# Fitting a nanobody to a putative phage metallopeptidase

Charged and oily side chains lie close together at this site on a putative phage metallopeptidase domain-containing protein. Covering such a surface displaces water, which is favorable over nonpolar groups but costly for any charge left without a partner.

Target sequence: MRYEHAPDIQQRVLKIARVLRMDYVNPARVICIRSYGSTARALARIWAFPKIFQVALNFKPYYIIEVISHLFDRLDEVEQDKTLIHELLHVPKTFSGGLVPHAYFDKRIDRKTVEELYRRYISQIHAESG

Starting nanobody (VHH) sequence: QVQLQESGGGLVQPGGSLRLSCAASGFTFNTLFMSWVRQAPGEGREWVSDIRYSDDKTFYADSVKGRFTIARDNVKNTLYLLMDSLKSDDTAVYYCARASLSQDGQREVDLHWGQGTQVTVSS

Co-folded model of the target and the binder:
């Protein structure tokens, strides 16, 4: 297992967050990593930093978005963007270091939600460049 | 349910050619890639080639570039691997695989494997 910082993914994640107006996402505290040799079946993962560790180590909240290189890097840009949107949806508006689960009361992180946000994202970047 | 059945393996001399087929049934619209993966005796599985379902872009391991061609026929729902200039190092069981997004929207990858077909390159 090898990890490297992914500045290309970092730029894309921050662009997505800006365009979708995820104002609660602190750009200095979302770190993007590319992993190699993973056996995970995920395209990407998001890592929290639980409150107990923040208090114990005197750190502020952070999130790590990991892309699984052998799966993510072969996706087309559409599926790459949808994957990054999906991971960002796990970041709560409080930016607490915790994660929003896939189902939480009436809210869901699901295919429909990711598809809607992707359509909005693409519409906005076309308007900005057009 | 996706089901995958490989065929077309056999014994061939070095420098020869083979065409492998993988018949797929239970096809779904959430397929990301179809792949060929091989396993030589006593070794781990080695990725050979992918075809991306969104645009038919193809990818090859360095060990097979220029010699192997992956293709699919959407009408017949069949994946192919055309193997040319075969070498003894190509001797392996060749597996067809389908990588798809999980149906629960969590963007996990589900892998389905065929049973494999034996390719033997020997003089």
């Amino acid at each position: 297992m090898r990890y490297e910082h992914a500045p290309d993914i970092q730029q894309r994640v921050l662009k997505i967050a800006r365009v979708l107006r995820m104002d609660y996402v602190n750009p200095a505290r979302v770190i993007c990593i590319r992993s190699y040799g993973s056996t995970a079946r995920a395209l990407a993962r998001i890592w929290a930093f639980p409150k107990i560790f923040q208090v114990a180590l005197n750190f502020k909240p952070y999130y790590i978005i990991e892309v699984i290189s052998h799966l993510f890097d072969r996706l087309d840009e559409v599926e790459q963007d949808k994957t990054l949107i999906h991971e960002l949806l796990h970041v709560p508006k409080t930016f607490s270091g915790g994660l929003v689960p896939h189902a939480y009361f009436d809210k869901r992180i699901d295919r429909k939600t990711v598809e809607e946000l992707y359509r909005r994202y693409i519409s906005q970047i076309h308007a900005e460049s057009g | 349910q996706v089901q995958l059945q490989e065929s077309g393996g056999g014994l061939v001399q070095p420098g020869g050619s083979l065409r492998l087929s993988c018949a797929a049934s239970g096809f779904t619209f959430n397929t990301l890639f179809m792949s060929w993966v091989r396993q030589a005796p006593g070794e781990g599985r080695e990725w050979v080639s992918d075809i991306r379902y969104s645009d038919d872009k193809t990818f090859y391991a360095d060990s097979v570039k220029g010699r192997f061609t992956i293709a699919r026929d959407n009408v017949k729902n069949t994946l192919y691997l055309l193997m040319d200039s075969l070498k003894s190092d190509d001797t392996a069981v060749y597996y067809c695989a389908r990588a798809s997004l999980s149906q629960d929207g969590q963007r996990e990858v589900d892998l389905h494997w065929g049973q494999g077909t034996q390719v033997t390159v020997s003089s």

The structures and the changes in binding all come from computation, not measurement. Each variant is built on the best design so far and compared with it. Numbering is sequential along each chain and follows no antibody scheme.

## The edge of CDR1

Q: What does Thr31→Ile do in the binder's CDR1?

A: It is expected to make little difference. Neither side chain keeps a steady contact with the target, which probably explains why trading a hydroxyl for hydrocarbon matters so little. Thr31 stays.

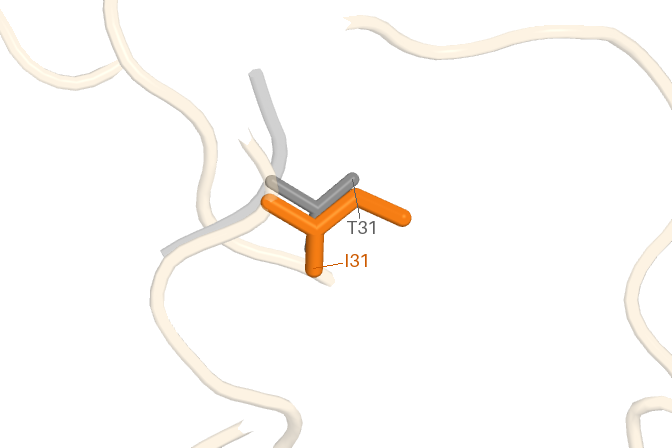
Thr31→Ile, with the old side chain gray and the new one orange; target residues, blue in close-ups, are too distant to appear here. The close-ups each come from a single predicted structure, whose polar contacts are dashed; the text counts only contacts that most of the models share.

Q: What about Asn30→Asp next door?

A: Predicted binding is again about the same. Position 30 has no lasting target contact as an amide or an acid, although binder Phe59 now rests against target Arg74. The starting design stands.

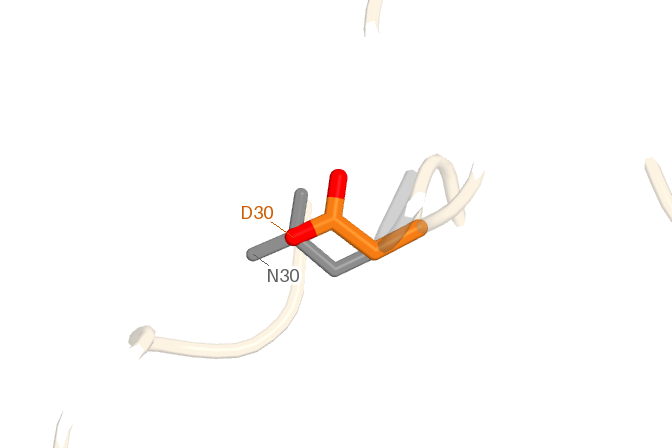
Asn30→Asp, with no target residue near enough to draw.

## CDR3 positions 106 and 107

Q: How does Arg107→Lys fare in the binder's CDR3?

A: It is expected to hurt badly. Arg107 forms a salt bridge with target Glu79, hydrogen-bonds to that residue's backbone and to Thr83, and lies against the helical residues Lys82, Thr83 and His86. The lysine variant cannot be placed reliably, so its contacts are unknown, but positive charge alone seems insufficient.

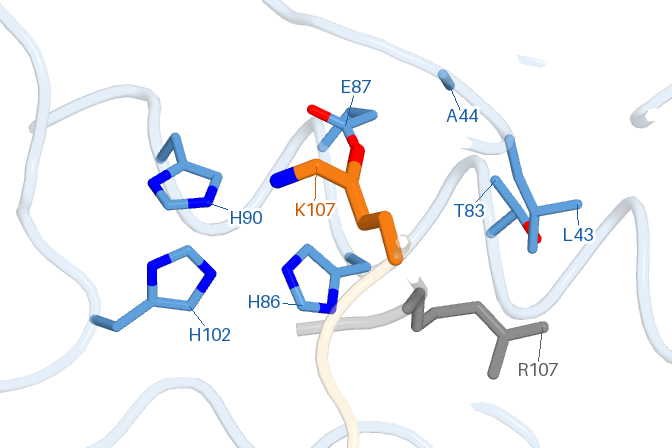
Arg107→Lys, with target residues including Leu43, Thr83, His86 and Glu87.

Q: And the neighboring substitution, Gln106→Lys?

A: This one is expected to help, and Lys106 is carried forward. Both side chains lean on target His102. Elsewhere, binder Phe33 trades target Leu75 for Leu71, while binder Asp50 and Phe59 gain packing against target Arg74. The added positive charge may suit the surroundings, though no new salt bridge accounts for the gain.

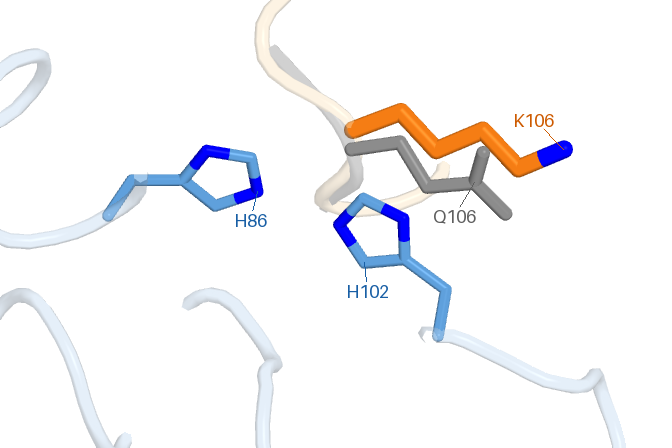
Gln106→Lys beside target His86 and His102.

## Around target Arg74 and Leu75

Q: What happens when the binder takes Leu32→Phe in CDR1 and Asp50→Leu in CDR2?

A: Together they are expected to hurt greatly, and neither is kept. Phe32 retains contact with target Leu75 and also reaches Leu43 and Glu79. Leu50 still touches target Arg74 but cannot form aspartate's salt bridge. Binder Arg52 loses its packing against target Asp76, and binder Arg107 loses a backbone hydrogen bond to target Leu43. Covering Arg74 without a countercharge is a plausible cost, but the two substitutions cannot be judged separately.

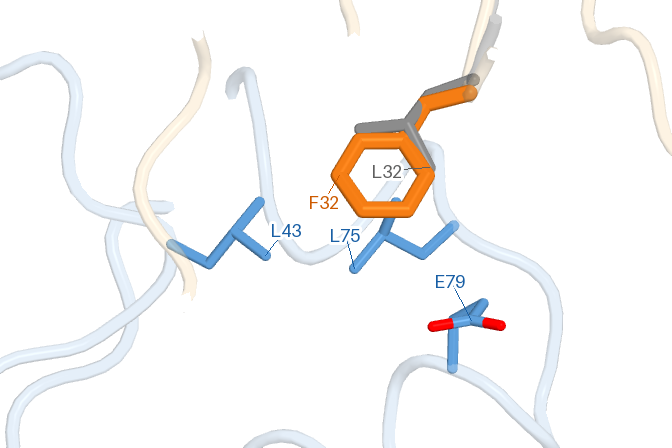
Leu32→Phe near target Leu43, Leu75 and Glu79.

## CDR3 and the target's helical surface

Q: What does Arg107→Lys do with Lys106 in the binder?

A: It is still expected to hurt severely. Lysine preserves the salt bridge to target Glu79, the helix packing and the backbone bond to Leu43. It lacks the hydrogen bonds to Thr83 and the Glu79 backbone, and binder Arg52 loses its packing against target Asp76. Arginine's broad guanidinium group probably serves several partners that one amino group cannot reach together.

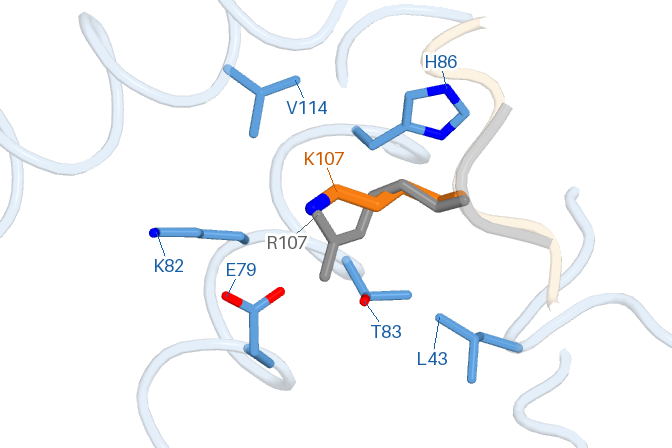
Arg107→Lys, with target residues including Glu79, Lys82, Thr83 and His86.

Q: How does a neutral amide, Arg107→Gln, compare?

A: Glutamine is expected to hurt a great deal. It keeps the hydrogen bonds to target Leu43 and Thr83 and touches His86, but no longer engages Glu79 or Lys82. A new contact between binder Leu101 and target Arg111 apparently does not compensate.

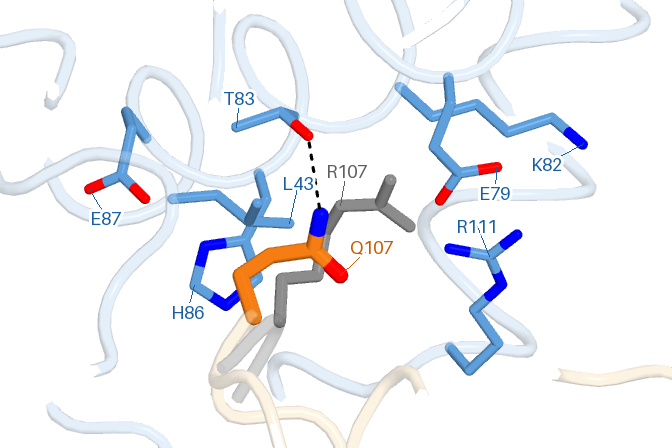
Arg107→Gln, with target residues including Glu79, Thr83, His86 and Arg111.

Q: What about Arg107→Val?

A: Valine, too, is expected to hurt badly. No dependable pose emerges, so contacts cannot explain the result, though a short nonpolar side chain could make none of arginine's polar bonds. Arg107 stays.

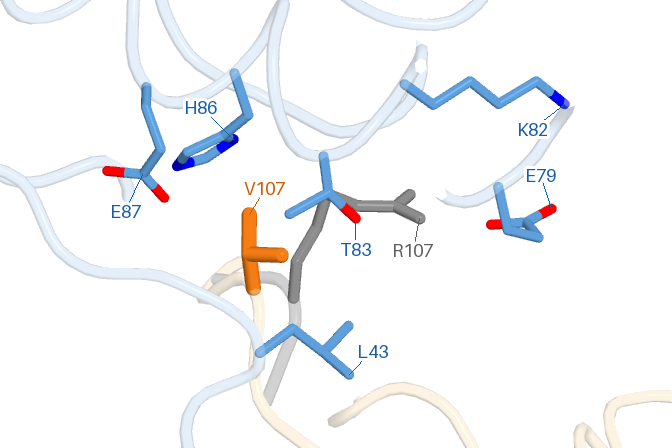
Arg107→Val, with target residues including Leu43, Glu79 and Thr83.

Q: What follows from reversing a binder charge with Lys106→Glu?

A: The reversal is expected to hurt sharply, so Lys106 remains. Glutamate rests against target His102 just as lysine and glutamine do. With that contact shared, the order of positive over neutral over negative suggests a broader electrostatic preference.

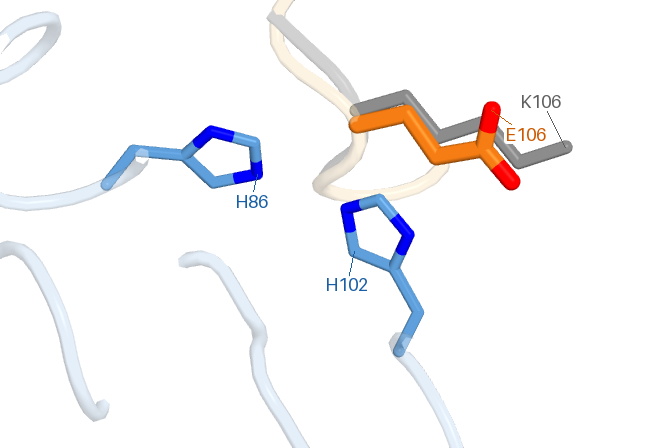
Lys106→Glu beside target His86 and His102.

Q: What if the arginine moves within CDR3, through Leu101→Arg and Arg107→Ser?

A: The pair is expected to hurt greatly and is dropped. Leu101 only grazes target Leu43 and Glu79, whereas Arg101 takes over the Glu79 salt bridge and the hydrogen bonds to its backbone and Thr83. Ser107 keeps the backbone bond to Leu43 and bonds to target Glu87, but the packing along Lys82, Thr83 and His86 disappears. Binder Val109 also leaves target Leu71. Recreating the polar bonds from another position seems not to be enough.

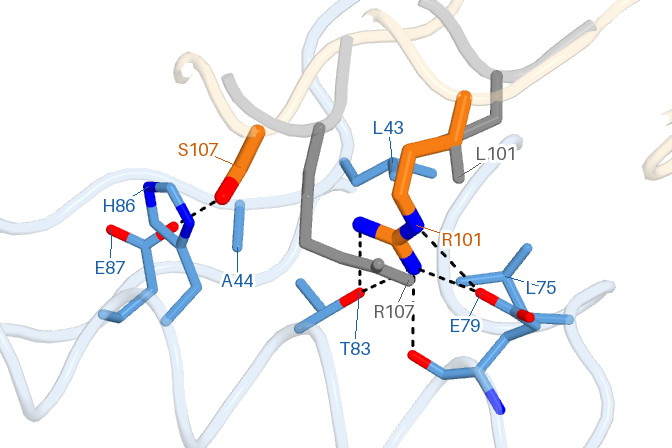
Arg107→Ser and Leu101→Arg, with target residues including Glu79, Thr83, His86 and Glu87.

## Around target Leu71 and Arg74

Q: What does Leu111→Phe do in the binder's CDR3?

A: It is expected to help, and Phe111 joins the best design so far. Leucine makes no stable target contact, while phenylalanine reaches target Leu71, which binder Phe33 gives up. The larger ring probably covers this nonpolar side chain more effectively.

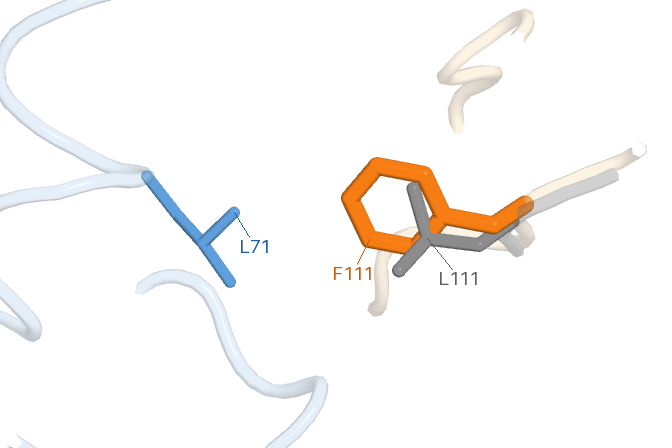
Leu111→Phe beside target Leu71.

Q: How does the binder fare with Met34→Asp in CDR1 and Phe59→Leu in CDR2?

A: The combination is expected to help, and both are carried forward. Position 34 has no steady target contact either way, and Leu59 touches target Arg74 as Phe59 does. Binder Ser35 gains a hydrogen bond to Arg74, and binder Leu32 and Glu108 meet target Glu79 and Ala42, respectively. Binder Asp50 loses its packing against Arg74, and Arg52 its bond to that residue's backbone. The benefit may be indirect, and neither substitution can claim it alone.

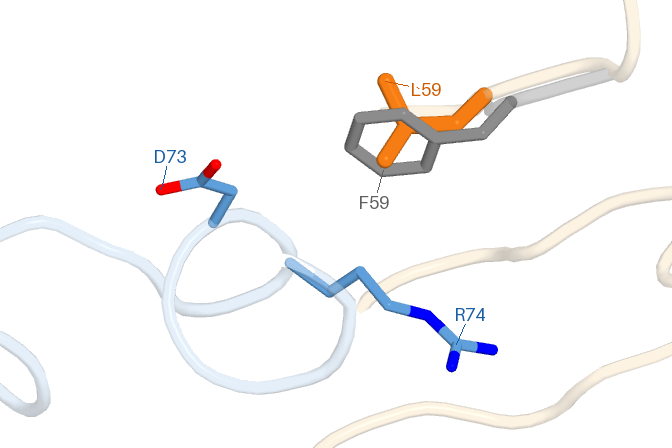
Phe59→Leu near target Asp73 and Arg74.

## The arginines on either side of the interface

Q: What happens when Arg107→Gly removes the binder's side chain altogether?

A: Glycine is expected to hurt and is not kept. The backbone bond to target Leu43 survives, but all of this position's helix contacts vanish, as does binder Gly105's backbone bond to target His86. Those losses probably explain the decline.

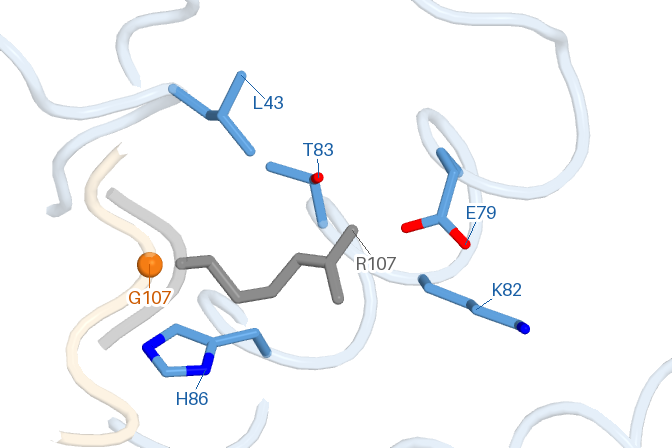
Arg107→Gly, with target Leu43, Glu79, Lys82, Thr83 and His86.

Q: What about Ser35→Trp with Asp50→Gln in the binder?

A: These are expected to hurt severely, so both are set aside. Trp35 scarcely meets target Arg74, where serine makes a hydrogen bond. Gln50 touches and hydrogen-bonds to Arg74 but offers no salt bridge. Binder Arg107 also loses its backbone bond to target Leu43, amid some gains elsewhere. Both variants that replace Asp50 fare poorly, which suggests its charge matters, though each carries a second substitution.

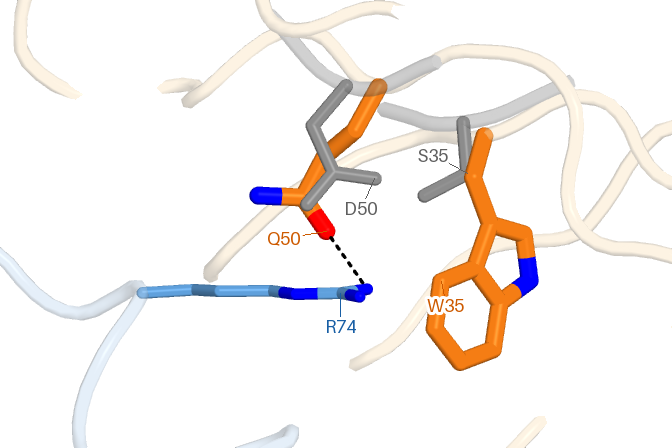
Asp50→Gln and Ser35→Trp around target Arg74.

Q: How does an aromatic ring fare in the binder, with Arg107→Phe?

A: Phenylalanine is expected to hurt, and Arg107 is retained. Phe107 keeps the backbone bond and nestles against target Leu43, Lys82, Thr83, His86, Arg111 and Val114. That wider packing apparently cannot repay the lost polar bonds to Glu79 and Thr83.

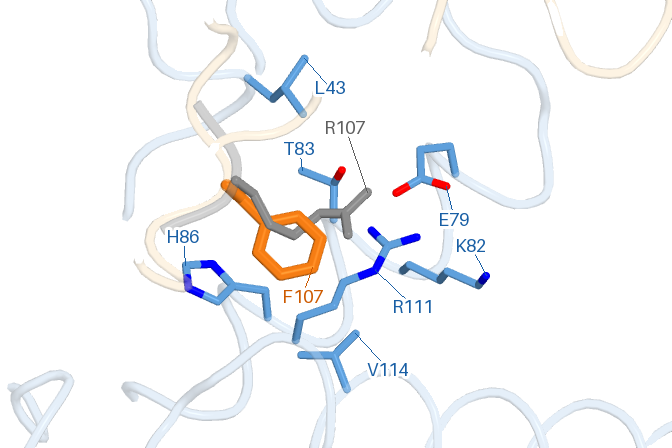
Arg107→Phe, with target residues including Leu43, His86, Arg111 and Val114.

## The whole interface

The best design overall carries Met34→Asp, Phe59→Leu, Gln106→Lys and Leu111→Phe. It is predicted to bind far better than the start, and its interface is modelled with confidence.

Final sequence: QVQLQESGGGLVQPGGSLRLSCAASGFTFNTLFDSWVRQAPGEGREWVSDIRYSDDKTLYADSVKGRFTIARDNVKNTLYLLMDSLKSDDTAVYYCARASLSQDGKREVDFHWGQGTQVTVSS

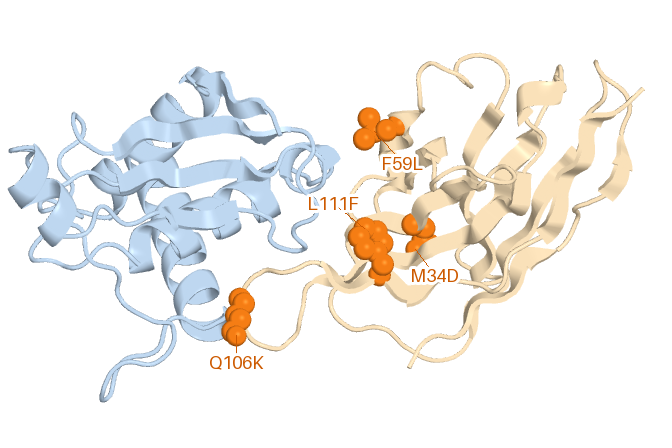
The final complex, with the target pale blue, the binder pale orange and the side chains that differ from the start as orange spheres.

Above all, the predictions favor arginine at binder position 107, where one side chain combines a salt bridge to target Glu79 with hydrogen bonds and helix packing. They also favor a positive lysine at 106, beside target His102, and an aromatic ring at 111, against target Leu71.

Around target Arg74, the favored binder has an acidic Asp50, a small polar Ser35 and a nonpolar Leu59, accompanied by Asp34, though this evidence comes only from paired substitutions. The model also shows binder Arg52 and Ser54 engaging target Leu75 and Asp76, and binder Glu108, Val109 and Asp110 holding target Arg41, but no variant tests those positions.

The predictions argue against replacing Arg107, even with lysine, against an acid at 106 and, more tentatively, against leaving target Arg74 without a negative partner.